# Mutating a nanobody against a Paracoccus DUF5329 protein

The target is a DUF5329 domain-containing protein from Paracoccus, and the sequence used may be one domain of it. Its site is largely helical, with acidic residues along one stretch and hydrophobic and basic residues near the C-terminus.

Target: MSAMKPAALALLVALAHPAQAEAPPPVVAQEIEALLDSIESSGCRFNRNGTWYAAEKVRPHLQTKLDYIAKRGKLTSTEQFIDLAASKSSVSGKPYLIQCGSDPEQASRAWLLQKLKALRS

Starting nanobody, 117 residues: QVQLVESGGGLVQAGDSLRLSCAASGRTSDVFLMGWFRQAPGKERERVASINRITGKTDYADSVKGRFTISRDNAKRTLYLQMNTLKPEDTAVYYCAAKTLNGRLYWGQGTQVTVSS

The two are predicted to dock like this:
């Protein structure tokens, strides 16, 4: 607790860490969080590799992908996140699907882009 | 899931200023649009001002443009309406509103603003 490295800590923070190196831009982070929470509260089900999951299970799965992508400093837009994490399986190539209530199923990518458009309106 | 509590209403004279506050709590991360509405006696509720939480884009009813300013403090999760040059026609119950990405709309309980001539 002696703040044994206050100068070193301050120096590390000041020198090592433009937002682009470790975190997405703040507006992108806000957009992604809004999208993930809209998924969790949607009441929809999501298909990944042929299996349907409840929205509440999908939210933490996408959070794990977000954390991984952001840690590598590659995330510069919300659309990039949607494409990298929420559009299709990187292993099987199968698109992720969403189905809400009695509506027809659709690509999760399309659904998320519609929410992103609304968020920016 | 979202709770909105307005404050700052009261009785003022024409020409005075008043600032309304709306404290938001609960799960607000998917709220994208916040705003103020008002309802005068015998009239329908009307939109006064809105602000997009992400872009900061604002919109105002013609009757309040240049006199009212909507703003938001992200850290405090508080929406404000600064009302300048108040007129008797501004007398109404003022409501805070928040809209989520799934289309759900939340309302506060309202705060009375009365402008005497």
């Amino acid at each position: 607790m002696s703040a044994m490295k206050p100068a070193a800590l301050a120096l590390l923070v000041a020198l090592a860490h433009p937002a682009q190196a470790e975190a997405p831009p703040p507006v992108v982070a806000q957009e992604i969080e809004a999208l993930l929470d809209s998924i969790e509260s949607s009441g929809c089900r999501f298909n990944r590799n042929g299996t349907w999951y409840a929205a509440e299970k999908v939210r933490p799965h996408l959070q794990t992908k977000l954390d991984y992508i952001a840690k590598r400093g590659k995330l510069t837009s919300t659309e990039q996140f949607i494409d990298l994490a929420a559009s299709k399986s990187s292993v099987s190539g199968k698109p992720y699907l969403i189905q809400c209530g009695s509506d027809p199923e659709q690509a999760s990518r399309a659904w998320l882009l519609q929410k992103l458009k609304a968020l920016r309106s | 899931q979202v709770q909105l509590v307005e404050s700052g209403g009261g009785l003022v004279q024409a020409g005075d200023s008043l600032r309304l506050s709306c404290a938001a709590s609960g799960r607000t991360s998917d709220v994208f649009l916040m705003g103020w509405f008002r309802q005068a006696p015998g009239k329908e509720r009307e939109r006064v001002a809105s602000i997009n939480r992400i872009t900061g884009k604002t919109d105002y009813a013609d009757s309040v443009k240049g006199r009212f300013t909507i703003s938001r403090d992200n850290a405090k999760r508080t929406l404000y309406l600064q009302m300048n040059t108040l007129k008797p026609e501004d007398t109404a119950v003022y409501y805070c509103a928040a809209k989520t990405l799934n289309g759900r709309l939340y309302w506060g309980q309202g705060t009375q603003v009365t402008v005497s001539s």

Nothing here is measured in a laboratory: all structures and binding effects are model predictions. Numbering is sequential along each chain, with no antibody scheme. Each round mutates the baseline, the best design so far.

## Contacts of CDR3 and CDR1

Round 1 makes N102→H in CDR3, where asparagine hydrogen-bonds to target S41, K115 and the S38 backbone. The variant is expected to be a much weaker binder. No reliable pose emerges, perhaps because a ring cannot reproduce the amide's bonding geometry.

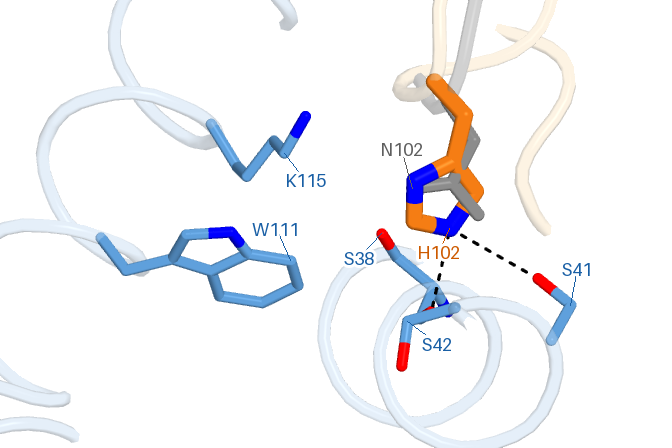
N102→H near target S38, S41 and K115, with the old side chain gray, the new one orange and target residues blue. The close-ups each come from a single predicted structure, whose polar contacts are dashed; the text goes by what most predictions agree on, which may be fewer bonds.

Round 2 tests S29→D in CDR1, where serine rests against target E33 and hydrogen-bonds to D37. The prediction is a weaker binder. Aspartate still touches D37, but loses the hydrogen bond and brings negative charge close to both acids, which probably repel it.

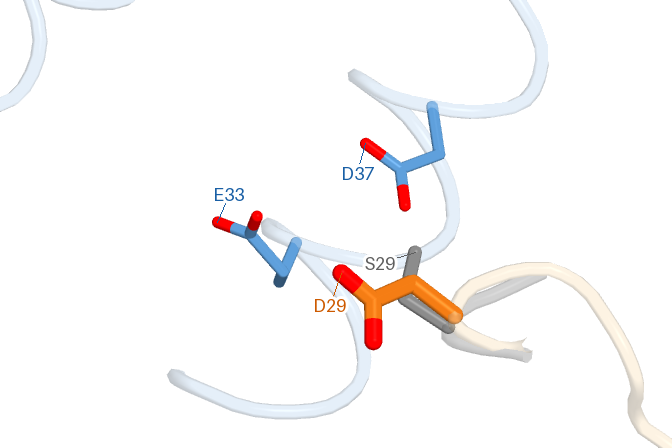
S29→D beside target E33 and D37.

In round 3, F32→L replaces a CDR1 ring lying against target A118 and L119. A stronger binder is expected, and it becomes the baseline. Leucine keeps both contacts, while binder N102 gains packing on target S38 and binder D30 and L101 each lose a contact. These shifts do not clearly explain the gain.

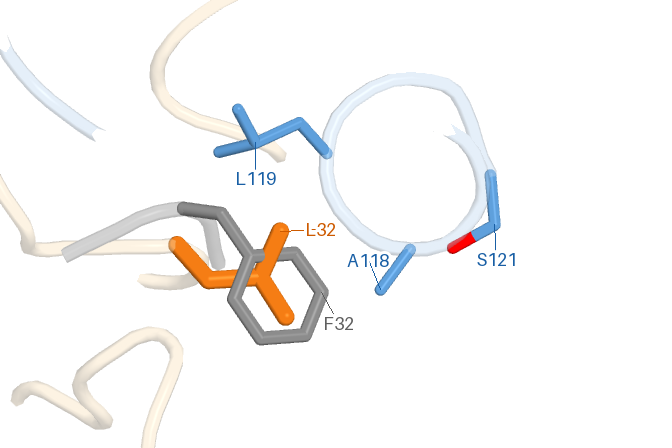
F32→L with target A118, L119 and S121.

## CDR2 and its neighbouring loops

Round 4 combines R27→K, N52→I, I54→V and N102→H. R27 forms salt bridges with target D37 and E40, N52 bonds to the target's L119 backbone, I54 touches target Q30 and E31, and N102 retains its hydrogen bonds. Predicted binding is far weaker, with no dependable pose. H102 may suffice to explain this, given round 1.

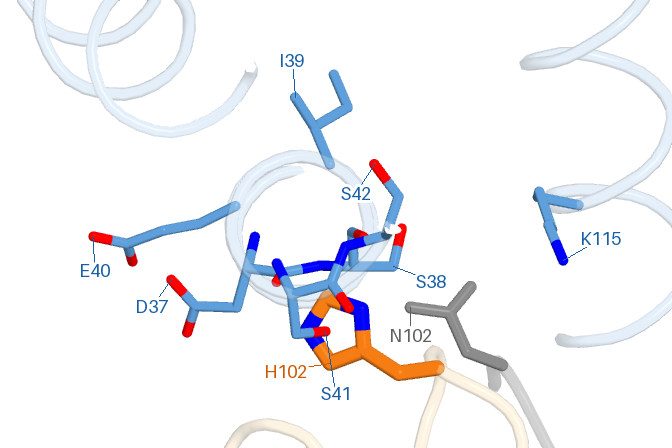
N102→H, overlaid on the baseline pose, near target S38, S41 and K115.

Round 5 makes I54→Q alone, at the CDR2 contact with target Q30 and E31. This variant is expected to bind much more weakly. It cannot be placed with confidence, so no contacts are available to explain why.

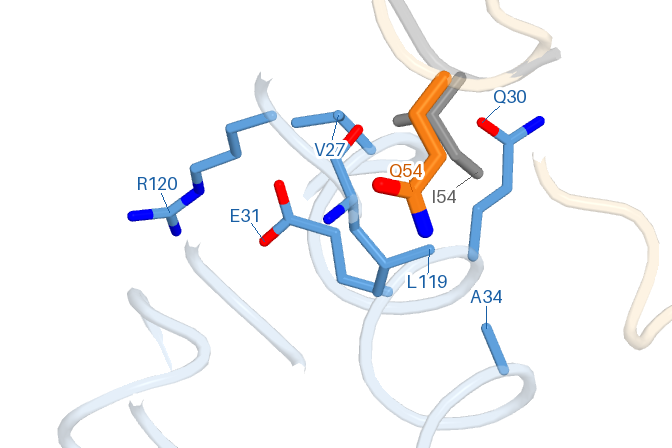
I54→Q, overlaid on the baseline pose, near target Q30, E31 and L119.

Round 6 brings together S29→A, D30→S, L32→Y and G103→N. S29 contacts target E33 and D37, D30 lies against target D37, L32 covers target A118 and L119, and G103 has no lasting contact. The combination is expected to be a stronger binder and is carried forward.

A29 touches both target acids, Y32 keeps leucine's partners, and N103 makes no steady contact. S30 hydrogen-bonds to target D37 through side chain and backbone, and touches S38. Binder N102 trades its bond to target K115 for one to the S41 backbone. Replacing an acid beside D37 with a hydrogen-bond donor plausibly helps, but no mutation's share is isolated.

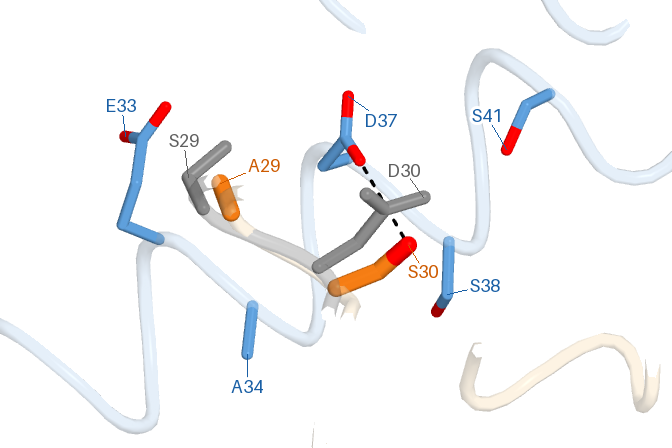
D30→S and S29→A near target E33, D37 and S38.

## The hydrophobic patch and the acidic stretch

Round 7 applies A29→F, R53→E, I54→Y and L101→Y. A29 meets target E33 and D37, R53 grazes target A34, and I54 now touches target L119. L101 nestles among target A34, S38, K115, A118 and L119. A much weaker binder is predicted, and the pose is unresolved. Three added rings may crowd the interface.

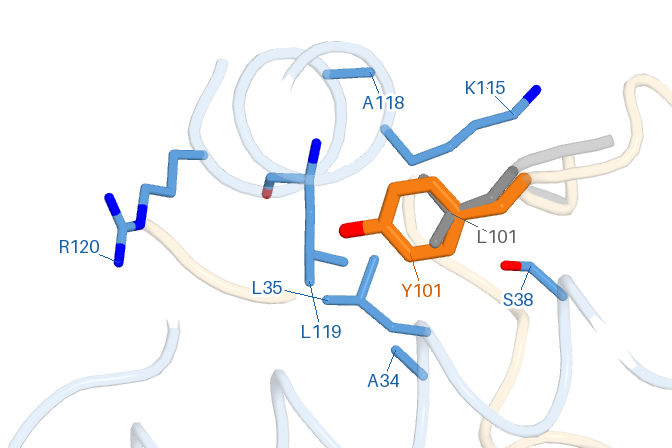
L101→Y, overlaid on the baseline pose, among target A34, S38, K115 and L119.

Round 8 makes R27→L, S30→N, Y32→F and L101→R. The first two positions bond to target D37, and the others cover target A118 and L119. Expected binding falls sharply, leaving no credible pose. Lost salt bridges, or a positive charge in the hydrophobic patch near target K115, could be responsible.

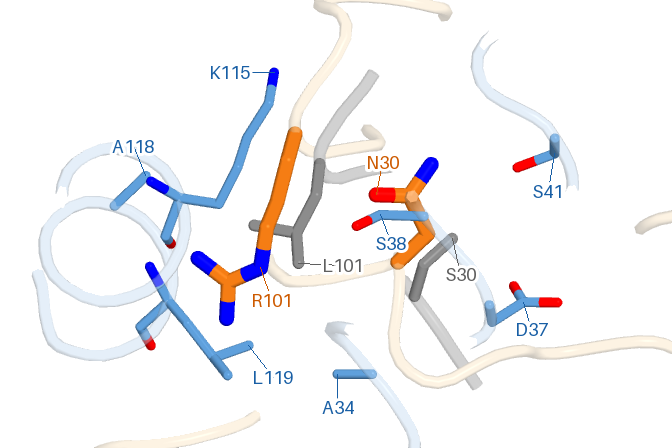
L101→R and S30→N, overlaid on the baseline pose, near target D37, K115 and L119.

Round 9 introduces A29→R, Y32→R, R53→V and T55→R. The old residues touch, respectively, target E33 and D37, A118 and L119, A34 (faintly), and R120. The result is expected to be a weaker binder. R29 and R55 form salt bridges with target E33 and E31, R32 keeps tyrosine's contacts, and V53 brushes target Q30. However, R55 sits near the like-charged target R120, and binder N102 loses its bond to the target's S41 backbone. These costs may outweigh the new bridges.

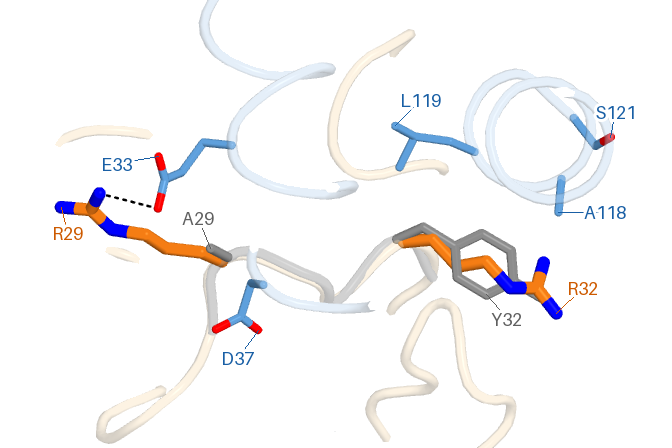
A29→R and Y32→R with target E33, D37, A118 and L119.

## The serine cluster and surrounding contacts

Round 10 tests N102→Q. Asparagine bonds to the backbones of target S38 and S41 and the S41 side chain, and touches S38 and S42. The modelled variant is a far weaker binder. Glutamine still bonds to S38 and S41, but loses the S41 backbone bond and the S42 contact, suggesting that one extra methylene misplaces the amide.

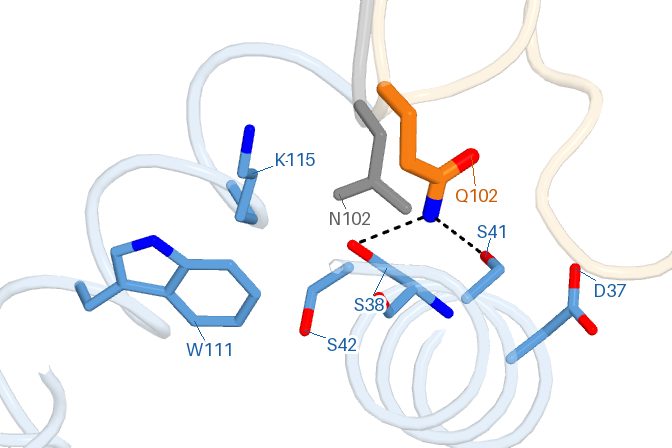
N102→Q among target S38, S41 and S42.

Round 11 combines S30→F, I54→W, L101→P and N102→M, at residues that contact target D37, L119, the hydrophobic patch and the serines, respectively. Much weaker binding is expected. The nanobody adopts a different pose, with F30 against target residues including I32, L66 and L75, W54 by target D67, A70 and K71, and P101 and M102 on target A23. Removing several anchors at once probably releases it from the original site.

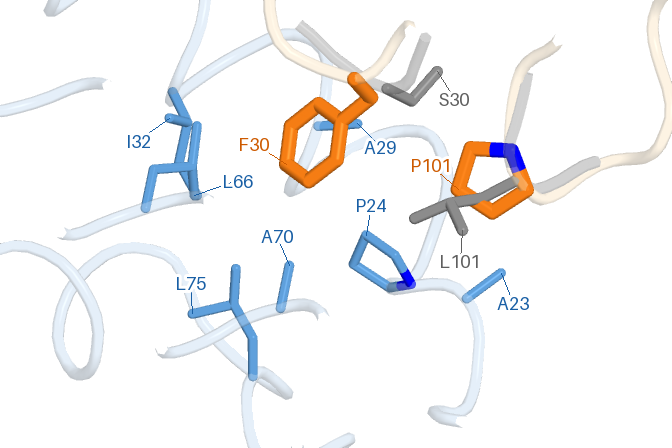
S30→F and L101→P, with the old binder overlaid on the new pose, near target A23, I32, L66 and L75.

Round 12 makes Y32→Q, where the ring covers target A118 and L119. Predicted binding is essentially unchanged, and the baseline stays. Glutamine touches L119 and hydrogen-bonds to the A118 backbone, which may offset the lost packing.

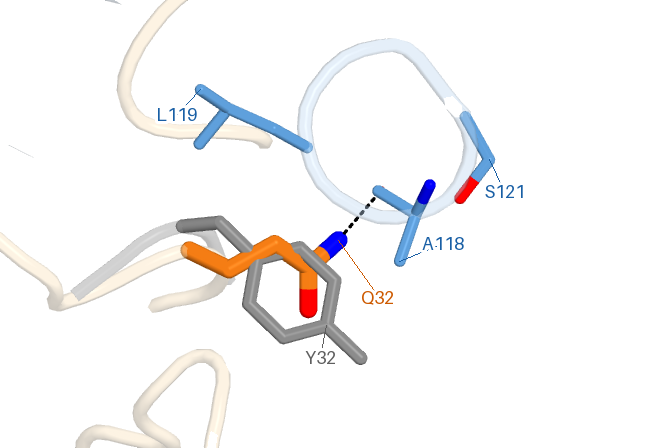
Y32→Q beside target A118 and L119.

Round 13 applies S30→A, I54→F, L101→F and N102→L to the same four contacts as round 11. This design is expected to be a much weaker binder, and it finds no reliable pose. A likely cause is that A30 and L102 cannot make side-chain hydrogen bonds, though the added rings may also interfere.

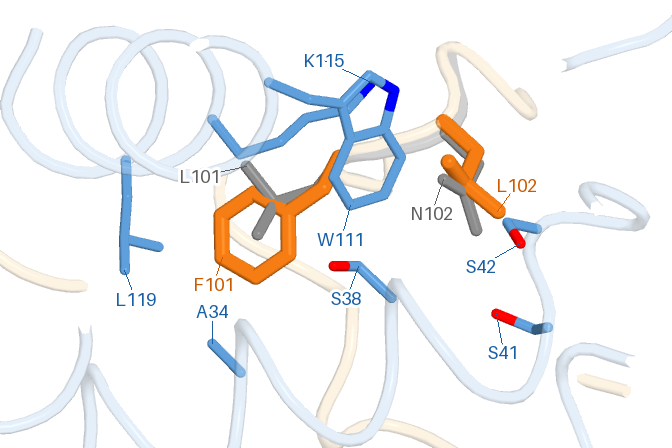
L101→F and N102→L, overlaid on the baseline pose, near target S38, S41, K115 and L119.

Round 14 makes R27→N, S30→H, Y32→I and L101→S, again changing the pair bonded to target D37 and the pair on target A118 and L119. The prediction is far weaker binding, with placement uncertain. Losing both arginine's charge and leucine's hydrophobic bulk may be too costly.

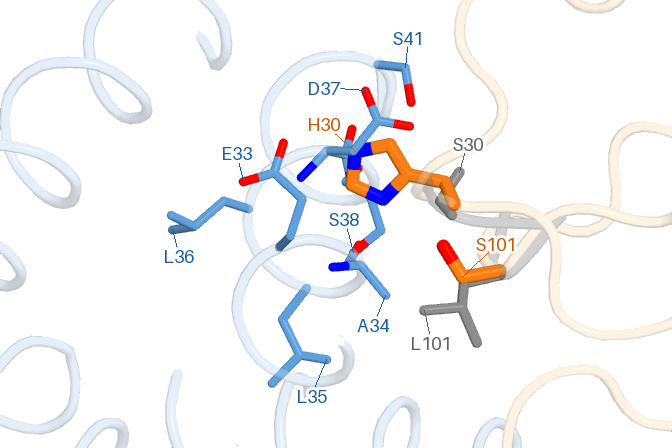
L101→S and S30→H, overlaid on the baseline pose, near target A34, D37 and S38.

## Around the target's C-terminus

Round 15 repeats I54→Q on the current baseline, where isoleucine touches target L119. Here a stronger binder is expected, and the mutation is kept. Glutamine packs against target E31 and hydrogen-bonds to it. Binder N52 gains bonds to target S121 and the A118 backbone, and binder T55 to the target's S121 backbone. The contrast with round 5 suggests that the round 6 mutations position CDR2 to use glutamine.

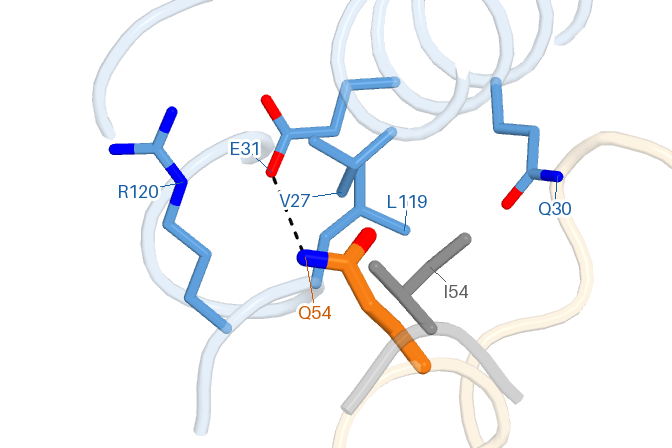
I54→Q near target Q30, E31 and L119.

Round 16 tests Y32→L at the contact with target A118 and L119. The variant is expected to be a much weaker binder. Leucine keeps both partners, but binder N52 loses its newly gained bonds, and binder N102 swaps packing on target S38 for a hydrogen bond. Since leucine was favourable in round 3, its effect probably depends on how the neighbouring loops sit.

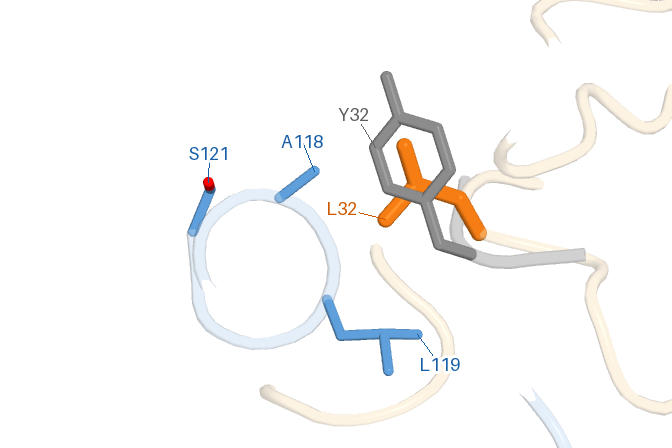
Y32→L with target A118, L119 and S121.

## What the predictions favour

The best design comes from round 15 and differs from the start by S29→A, D30→S, F32→Y, I54→Q and G103→N. It is expected to be a much stronger binder than the start, and its interface is modelled with confidence.

Final nanobody: QVQLVESGGGLVQAGDSLRLSCAASGRTASVYLMGWFRQAPGKERERVASINRQTGKTDYADSVKGRFTISRDNAKRTLYLQMNTLKPEDTAVYYCAAKTLNNRLYWGQGTQVTVSS

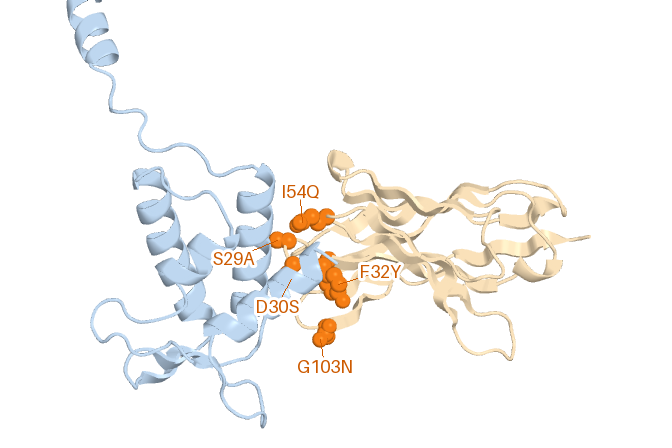
The final complex, with the target pale blue, the binder pale orange and side chains differing from the start as orange spheres.

At target D37 and E40, the predictions favour positive R27, small neutral A29 and hydrogen-bonding S30. The target's serines suit the short amide of N102, where both histidine and glutamine are heavily penalised. Aliphatic L101 fills the patch between target A34 and L119. Binder positions 27, 30 and 101 change only in combinations, so their individual requirements are less certain.

Over target A118 and L119, the favoured residue is Y32, with glutamine comparable in the one background tested. In CDR2, polar N52 and T55 engage the target's C-terminus, and Q54 bonds to target E31 when the surrounding sequence permits.

The predictions argue against acids facing target E33 and D37, against adding several bulky or charged residues at once, and against assuming that a mutation at binder position 32 or 54 keeps its effect in another background.